The target was a bacterial acyl-CoA thioesterase, a type of enzyme that hydrolyzes acyl-CoA thioesters. The site comprised two helical stretches and an adjoining loop, and the binder was a nanobody (VHH).

Target sequence: MQMEPLRVRVRYAETDQMGVAHHAAYLVWFEAARTEYLRFLGFSYRHLEESGLFLPVVESLCRYRDPVTYDDVLKITARLQELRRVRITLAYRACKEDDSLSAEGYTVHALLNREGKPVSFPADLRAALAAALGSTK

Starting nanobody: QVQLVESGGGLVQAGGSLRLSCAASGSISSIKYMGWYRQAPGKERELVAAIFLLSGLIYYADSVKGRFTISRDNAKNTVYLQMNSLKPEDTAVYYCAASLRNSFKLYWGQGTQVTVSS

Backbone model:
Amino acid sequence: MQMEPLRVRVRYAETDQMGVAHHAAYLVWFEAARTEYLRFLGFSYRHLEESGLFLPVVESLCRYRDPVTYDDVLKITARLQELRRVRITLAYRACKEDDSLSAEGYTVHALLNREGKPVSFPADLRAALAAALGSTK
Amino acid sequence: QVQLVESGGGLVQAGGSLRLSCAASGSISSIKYMGWYRQAPGKERELVAAIFLLSGLIYYADSVKGRFTISRDNAKNTVYLQMNSLKPEDTAVYYCAASLRNSFKLYWGQGTQVTVSS
């Protein structure tokens, strides 16, 4: 089963002086796609945090291929790229409506408790992530 | 609250097959995850197979891929584990587990013994 891409319409407020989407906007769009990806797996950031678990970004990278402008539509996908004991890596693609690549990147996340210490993923979340990793390639 | 009852365990010769069942009752409409775990003597409990009911994702441990199949019967709220080509190393108590939406708490069944003789 495959998740549909998140569709984003570029807003005027997201553009810079050059008339194109600001580079930081892609990280926000990646975050939105990541949030929906976790919901697709049966989990939400809110419920994770209510349980005393936090999943901050510890590393991010975005590579910009082709700019987009106000009112363009992007299709954003997220997929699990790597699963470790206390870390995950998610990969992203931002494509135009014709499927040409606008940007791609990744984020690395660590699972932390309320004391900020790395902890292992809960059993059902880890199983979902492992199943998702086995289905990607 | 969710209650889980396993059945179908037993003694089988290597190369044989068994089918385990896990019937769920109680607050079953909120179940997001059902899985089979096993625990061999002197070892820690390990996840063998799982099905995520909302997404349809299925997980198998490497040691059972191609031999075990997890499935469900929505009408009976029952999850099955078809275990084929059984090996002595598959000998363990098999536990069914479930979790509900918006929770990380696992509910466990009582376990069912599977013994594979050489």
């Amino acid at each position: 089963m495959q998740m549909e891409p998140l569709r984003v319409r570029v807003r005027y407020a997201e553009t810079d002086q050059m008339g194109v989407a600001h580079h930081a906007a892609y990280l926000v769009w990646f975050e939105a796609a990541r949030t929906e990806y976790l919901r697709f797996l049966g989990f939400s950031y809110r419920h994770l945090e209510e349980s005393g678990l936090f999943l901050p970004v510890v590393e991010s990278l975005c590579r910009y291929r082709d700019p987009v402008t106000y009112d363009d539509v992007l299709k954003i996908t997220a997929r699990l790229q790597e699963l470790r004991r206390v870390r995950i890596t998610l990969a992203y693609r931002a494509c135009k409506e014709d499927d040409s690549l606008s940007a791609e990147g990744y984020t690395v996340h660590a699972l932390l408790n309320r004391e900020g210490k790395p902890v292992s993923f809960p059993a059902d979340l880890r199983a979902a992530l492992a199943a998702a990793l086995g289905s990607t390639k | 609250q969710v209650q889980l009852v396993e059945s179908g365990g037993g003694l089988v010769q290597a190369g044989g097959s068994l089918r385990l069942s896990c019937a769920a009752s109680g607050s079953i409409s909120s179940i997001k995850y059902m899985g089979w775990y096993r625990q061999a003597p002197g070892k820690e409990r390990e996840l063998v197979a799982a099905i995520f009911l909302l997404s349809g994702l299925i997980y198998y441990a490497d040691s059972v891929k191609g031999r075990f199949t997890i499935s469900r019967d929505n009408a009976k709220n029952t999850v099955y584990l078809q275990m084929n080509s059984l090996k002595p190393e598959d000998t363990a108590v098999y536990y069914c587990a479930a979790s509900l939406r918006n929770s990380f708490k696992l509910y466990w069944g009582q376990g069912t013994q599977v013994t594979v003789s050489s």

Residues are numbered sequentially along each chain, without an antibody numbering scheme. All structures were computed, and effects on binding were judged from those models rather than measured.

Initially, the nanobody's CDR1 met target F43 and D124, and CDR2 lay against F40 and the helix bearing A127 and A128. CDR3 reached target residues including F43, H47 and D124. Each step made substitutions in the parent, the best nanobody up to that point.

## Step 1: L54I/R101L/L106E

L54I/R101L/L106E was predicted to boost binding and became the parent. Neither L54 (CDR2) nor R101 (CDR3) had made steady contact, whereas I54 packed against target F40 and L101 against G42. In CDR3, L106 had grazed target A123, and its replacement E106 sat near the like-charged D124. Added nonpolar packing may have outweighed that repulsion, but no substitution could be credited individually.

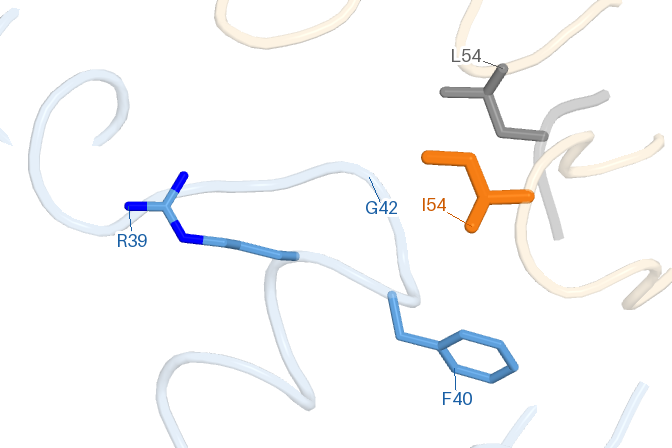
L54I near target R39, F40 and G42, with the old side chain in gray, the new one in orange and target residues in blue. Dashes in these pictures mark polar contacts in a single prediction; the description keeps to bonds found in a majority of the models.

## Step 2: F52I

F52I scored far below the parent. In CDR2, F52 had rested on target A127 and A128, and the variant could not be placed with confidence. A flat ring probably covered these small alanines better than a shorter, branched side chain could.

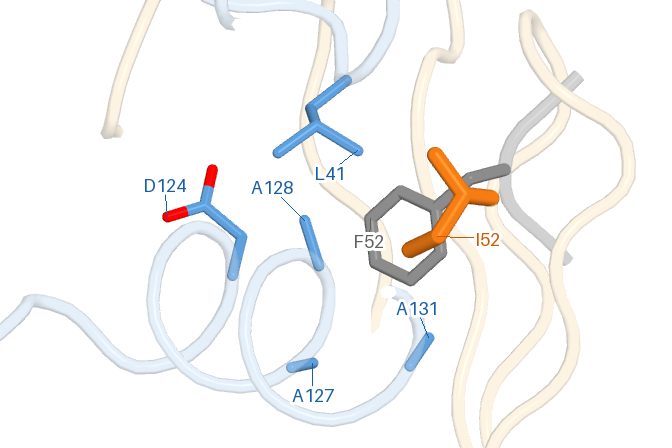
F52I with target D124, A127 and A128.

## Step 3: I28V/Y33F/L53T

I28V/Y33F/L53T was predicted to diminish binding. Nanobody positions 28 (CDR1) and 53 (CDR2) made no steady target contact before or after, and F33 (CDR1) lay against target D124 as Y33 had. The contacts did not explain the decline or single out a substitution.

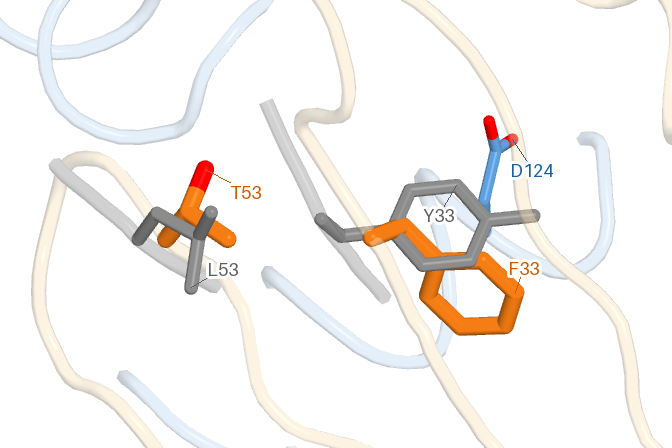
Y33F and L53T, shown with target D124.

## Step 4: S55E

S55E was predicted to be strongly deleterious. The small CDR2 serine had sat against target F40, and glutamate left no reliable model of the complex. A longer, charged side chain was probably hard to accommodate there.

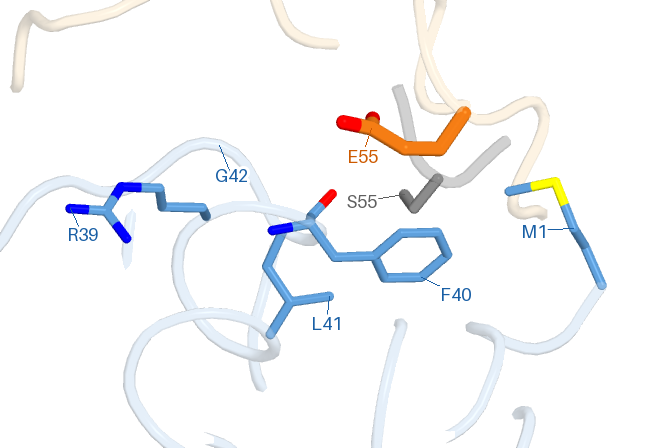
S55E beside target R39, F40 and L41.

## Step 5: Y59F

Y59F was predicted to be neutral, and the parent was kept. Both CDR2 side chains packed against target A127 and A130, suggesting that the tyrosine hydroxyl added little.

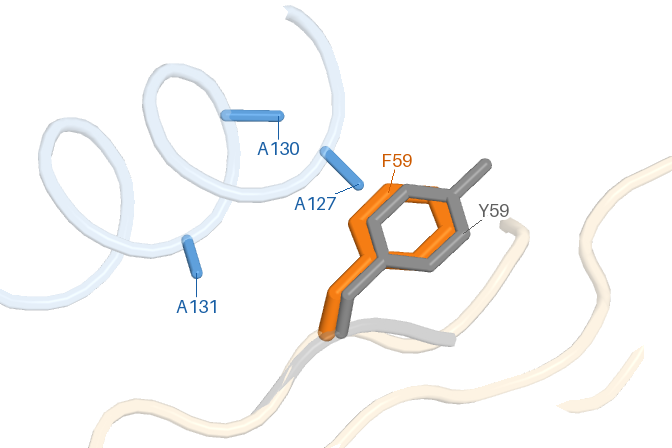
Y59F with target A127, A130 and A131.

## Step 6: Y59N

Y59N scored far below the parent. The nanobody's ring had covered target A127 and A130, but with a small, polar amide the binding position became uncertain. Given that phenylalanine was tolerated, this patch appeared to need a broad nonpolar surface.

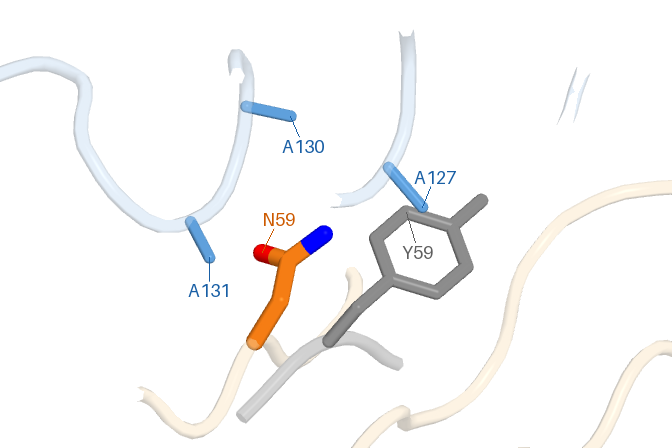
Y59N with target A127, A130 and A131.

## Step 7: F52Y

F52Y was predicted to destabilize the complex severely. It retained the ring that had met target A127 and A128, yet gave no dependable pose. The added hydroxyl may have lacked room or a polar partner. Together with F52I, this suggested that both shape and nonpolar character mattered at nanobody position 52.

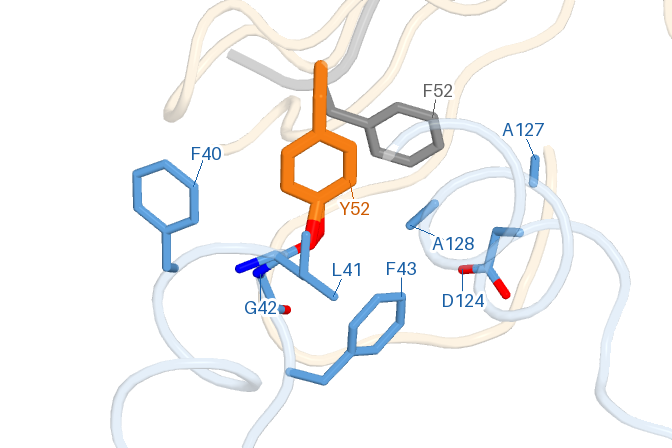
F52Y among target F43, D124, A127 and A128.

## Step 8: Y33H

Y33H was predicted to stabilize the complex and was carried forward. Y33 had only packed against target D124, whereas H33 also hydrogen-bonded to it and touched F43. The compact imidazole seemed suited to a spot between a carboxylate and an aromatic ring. Nanobody K32 traded its salt bridge with D124 for a hydrogen bond to the target G42 backbone, and L101 lost contact with G42.

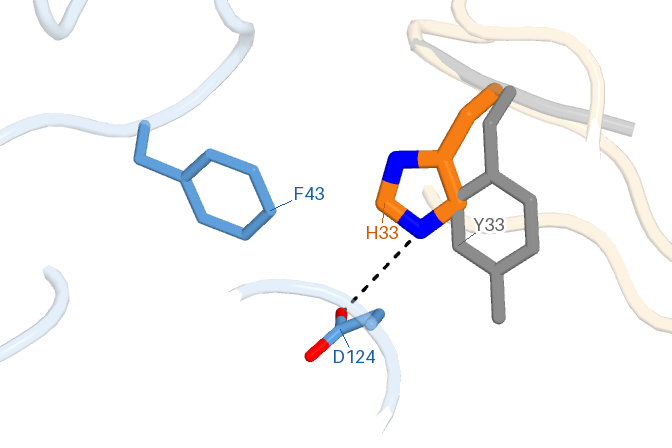
Y33H with target F43 and D124.

## Step 9: K105P

K105P was predicted to be deleterious. K105 (CDR3) had no steady target contact, while P105 packed against target D124 and framework Y37 gained a hydrogen bond to that residue. However, nanobody K32 lost its hold on target G42, and F104 left target E50. Proline's constrained backbone may have shifted the binder at a net cost.

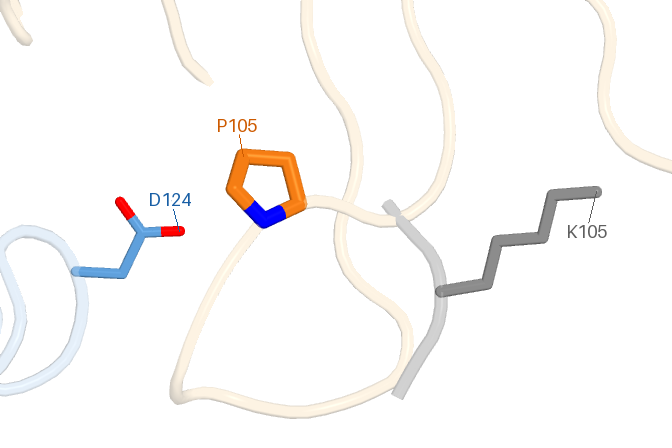
K105P near target D124, with the old binder laid onto the new pose.

## Step 10: K32T

K32T was predicted to boost binding greatly, giving a new parent. Like the lysine, T32 packed against target G42 and hydrogen-bonded to its backbone. Nanobody F52 and L101 both gained contact with target F43, although Y59 lost A130. The shorter, uncharged CDR1 residue may have let the nanobody close more tightly around F43.

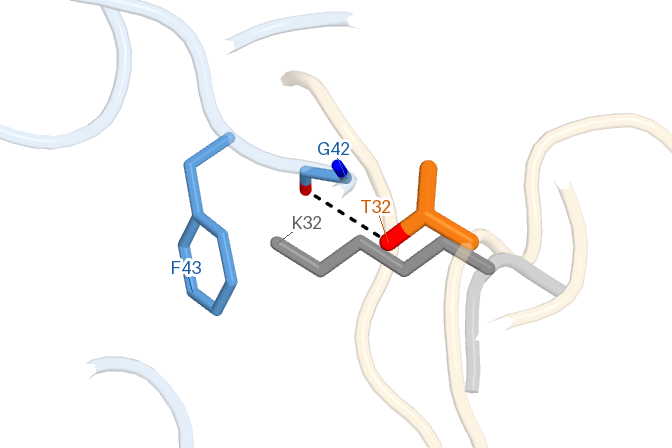
K32T beside target G42 and F43.

## Step 11: I54Y

I54Y scored well below the parent, a large drop. Nanobody I54 had packed against target F40, whereas tyrosine only brushed R39, F40 and G42. The bulkier ring apparently could not reproduce the fit of the compact isoleucine.

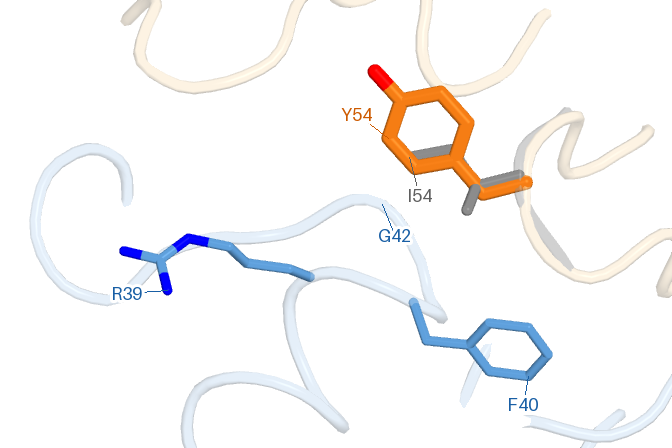
I54Y near target R39, F40 and G42.

## Step 12: L57P

L57P was predicted to diminish binding sharply. L57 (CDR2) had lain against target A131 and A132, and the variant had no trustworthy placement. Proline has less reach than leucine and may also have distorted the loop.

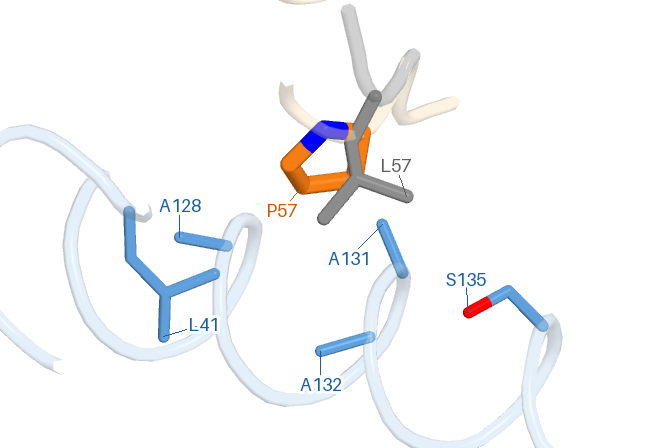
L57P with target A128, A131 and A132, the variant laid onto the earlier design's pose.

## Step 13: L101S

L101S scored below the parent. Serine preserved the nanobody's backbone hydrogen bond to target H47 but gave up leucine's packing against G42, F43 and S44. New contacts from neighboring N102 and F104 did not compensate, suggesting that nonpolar coverage of this target loop mattered.

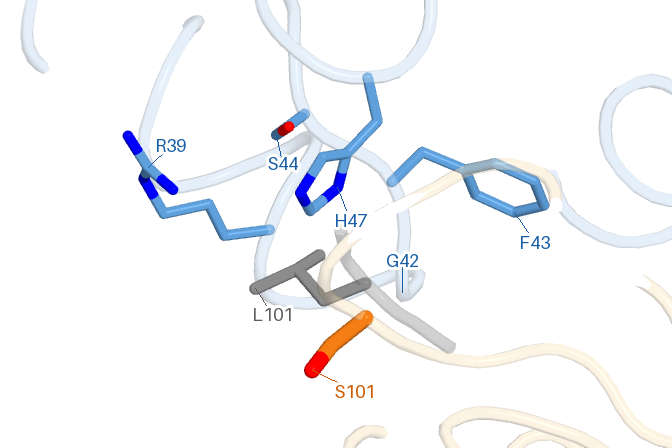
L101S with target G42, F43, S44 and H47.

## Step 14: H33M

H33M was predicted to be highly deleterious. Methionine only skimmed target D124, losing histidine's hydrogen bond to it and the packing against F43. Nanobody T32 also lost its bond to target G42, and F52 separated from F43. Although nanobody S99 gained a hydrogen bond to D124, the result pointed to a need for a compact, hydrogen-bonding ring at position 33.

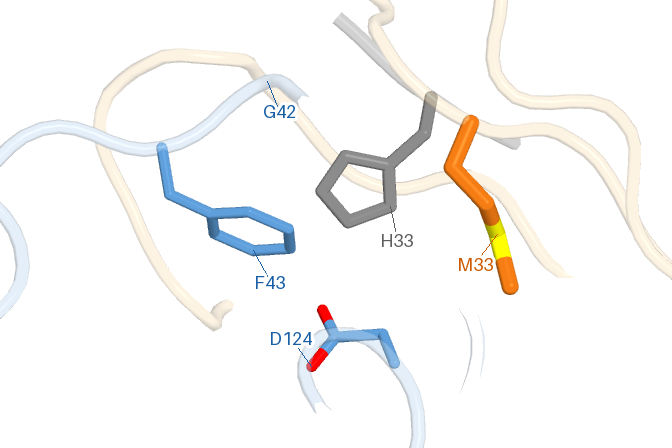
H33M with target G42, F43 and D124.

## Step 15: L57F

L57F was predicted to destabilize the complex severely. Where nanobody L57 had fitted against target A131 and A132, phenylalanine yielded no well-defined complex. With proline also disfavored, this spot seemed to call for leucine's size and shape, beyond hydrophobicity alone.

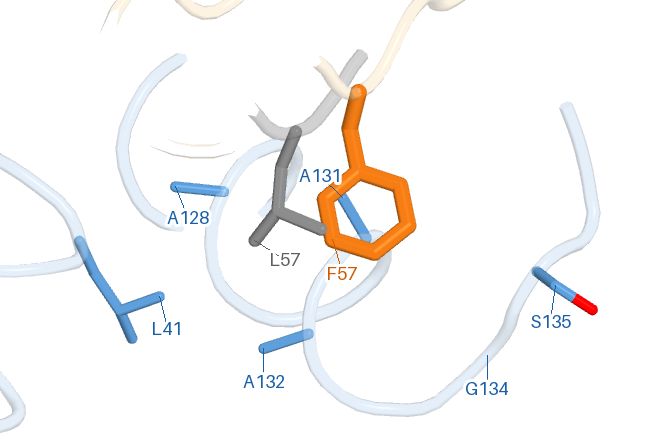
L57F beside target A131, A132 and S135.

## Step 16: S55R

S55R scored far below the parent. Nanobody S55 had packed against target F40, with a hydrogen bond joining their backbones, and arginine left the pose unresolved. Because long side chains of either charge fared poorly, crowding at this close approach was the likelier cause.

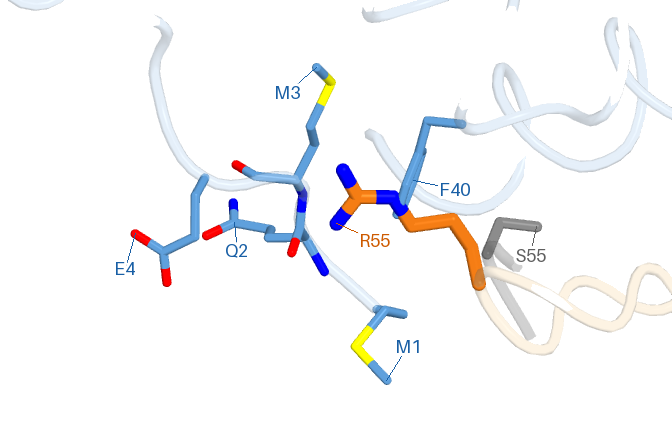
S55R near target M1, E4 and F40, the variant laid onto the earlier design's pose.

## Step 17: N102W

N102W was predicted to diminish binding. N102 (CDR3) had made only glancing contact with target S44 and E50, and tryptophan merely grazed R39. Nanobody L101 meanwhile lost its packing against target F43, so the large indole may have disturbed its neighbor while adding little itself.

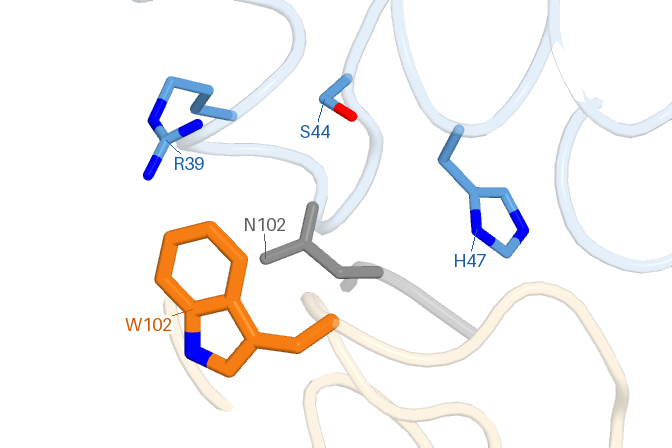
N102W with target R39, S44 and H47.

## Step 18: N102T

N102T was predicted to leave binding essentially unchanged and was not adopted. Threonine exchanged the faint contacts with target S44 and E50 for a faint one with H47. This peripheral nanobody position appeared to tolerate either small polar residue.

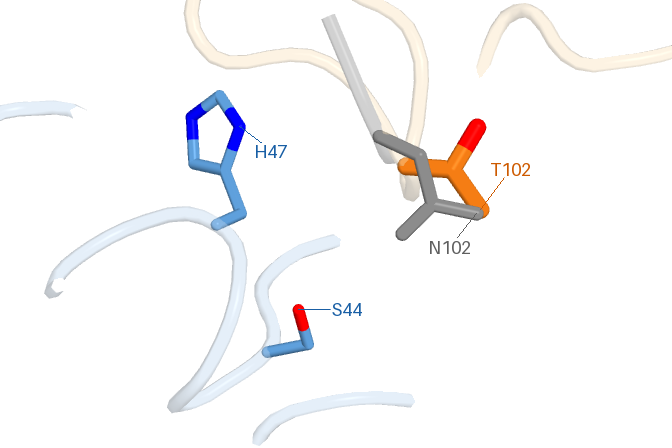
N102T near target S44 and H47.

## Final design and target preferences

The best design was the product of step 10, carrying K32T/Y33H/L54I/R101L/L106E. It scored far above the starting nanobody, and its interface was modelled with confidence.

Final nanobody: QVQLVESGGGLVQAGGSLRLSCAASGSISSITHMGWYRQAPGKERELVAAIFLISGLIYYADSVKGRFTISRDNAKNTVYLQMNSLKPEDTAVYYCAASLLNSFKEYWGQGTQVTVSS

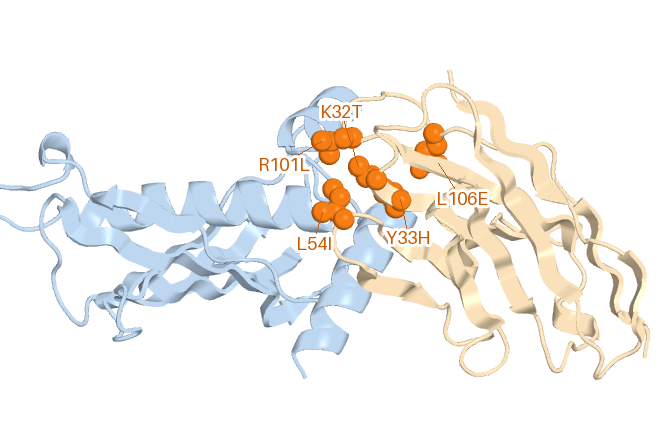
The final complex, with the target in pale blue, the nanobody in pale orange and side chains that differ from the start as orange spheres.

Along the target's alanine-rich helix, the predictions favored closely fitted nonpolar side chains: phenylalanine at nanobody position 52 over A127 and A128, leucine at 57 against A131 and A132, and tyrosine or phenylalanine at 59 over A127. Beside target F40, they favored isoleucine at 54 and a small serine at 55, whose backbone bonded to the target's.

Around target G42 and F43, the preferred nanobody residues were a short, polar threonine at 32, bonding to the G42 backbone, and leucine at 101, covering the loop. Histidine at 33 linked target F43 and D124. The CDR3 backbone added hydrogen bonds to target H47, while E106, near the like-charged D124, had no demonstrated benefit of its own.

The predictions argued against added bulk at nanobody positions 54, 57 and 102, long charged residues at 55, and proline at 57 or 105. They also disfavored small polar residues at 59 or 101, methionine at 33, and even conservative changes at 52.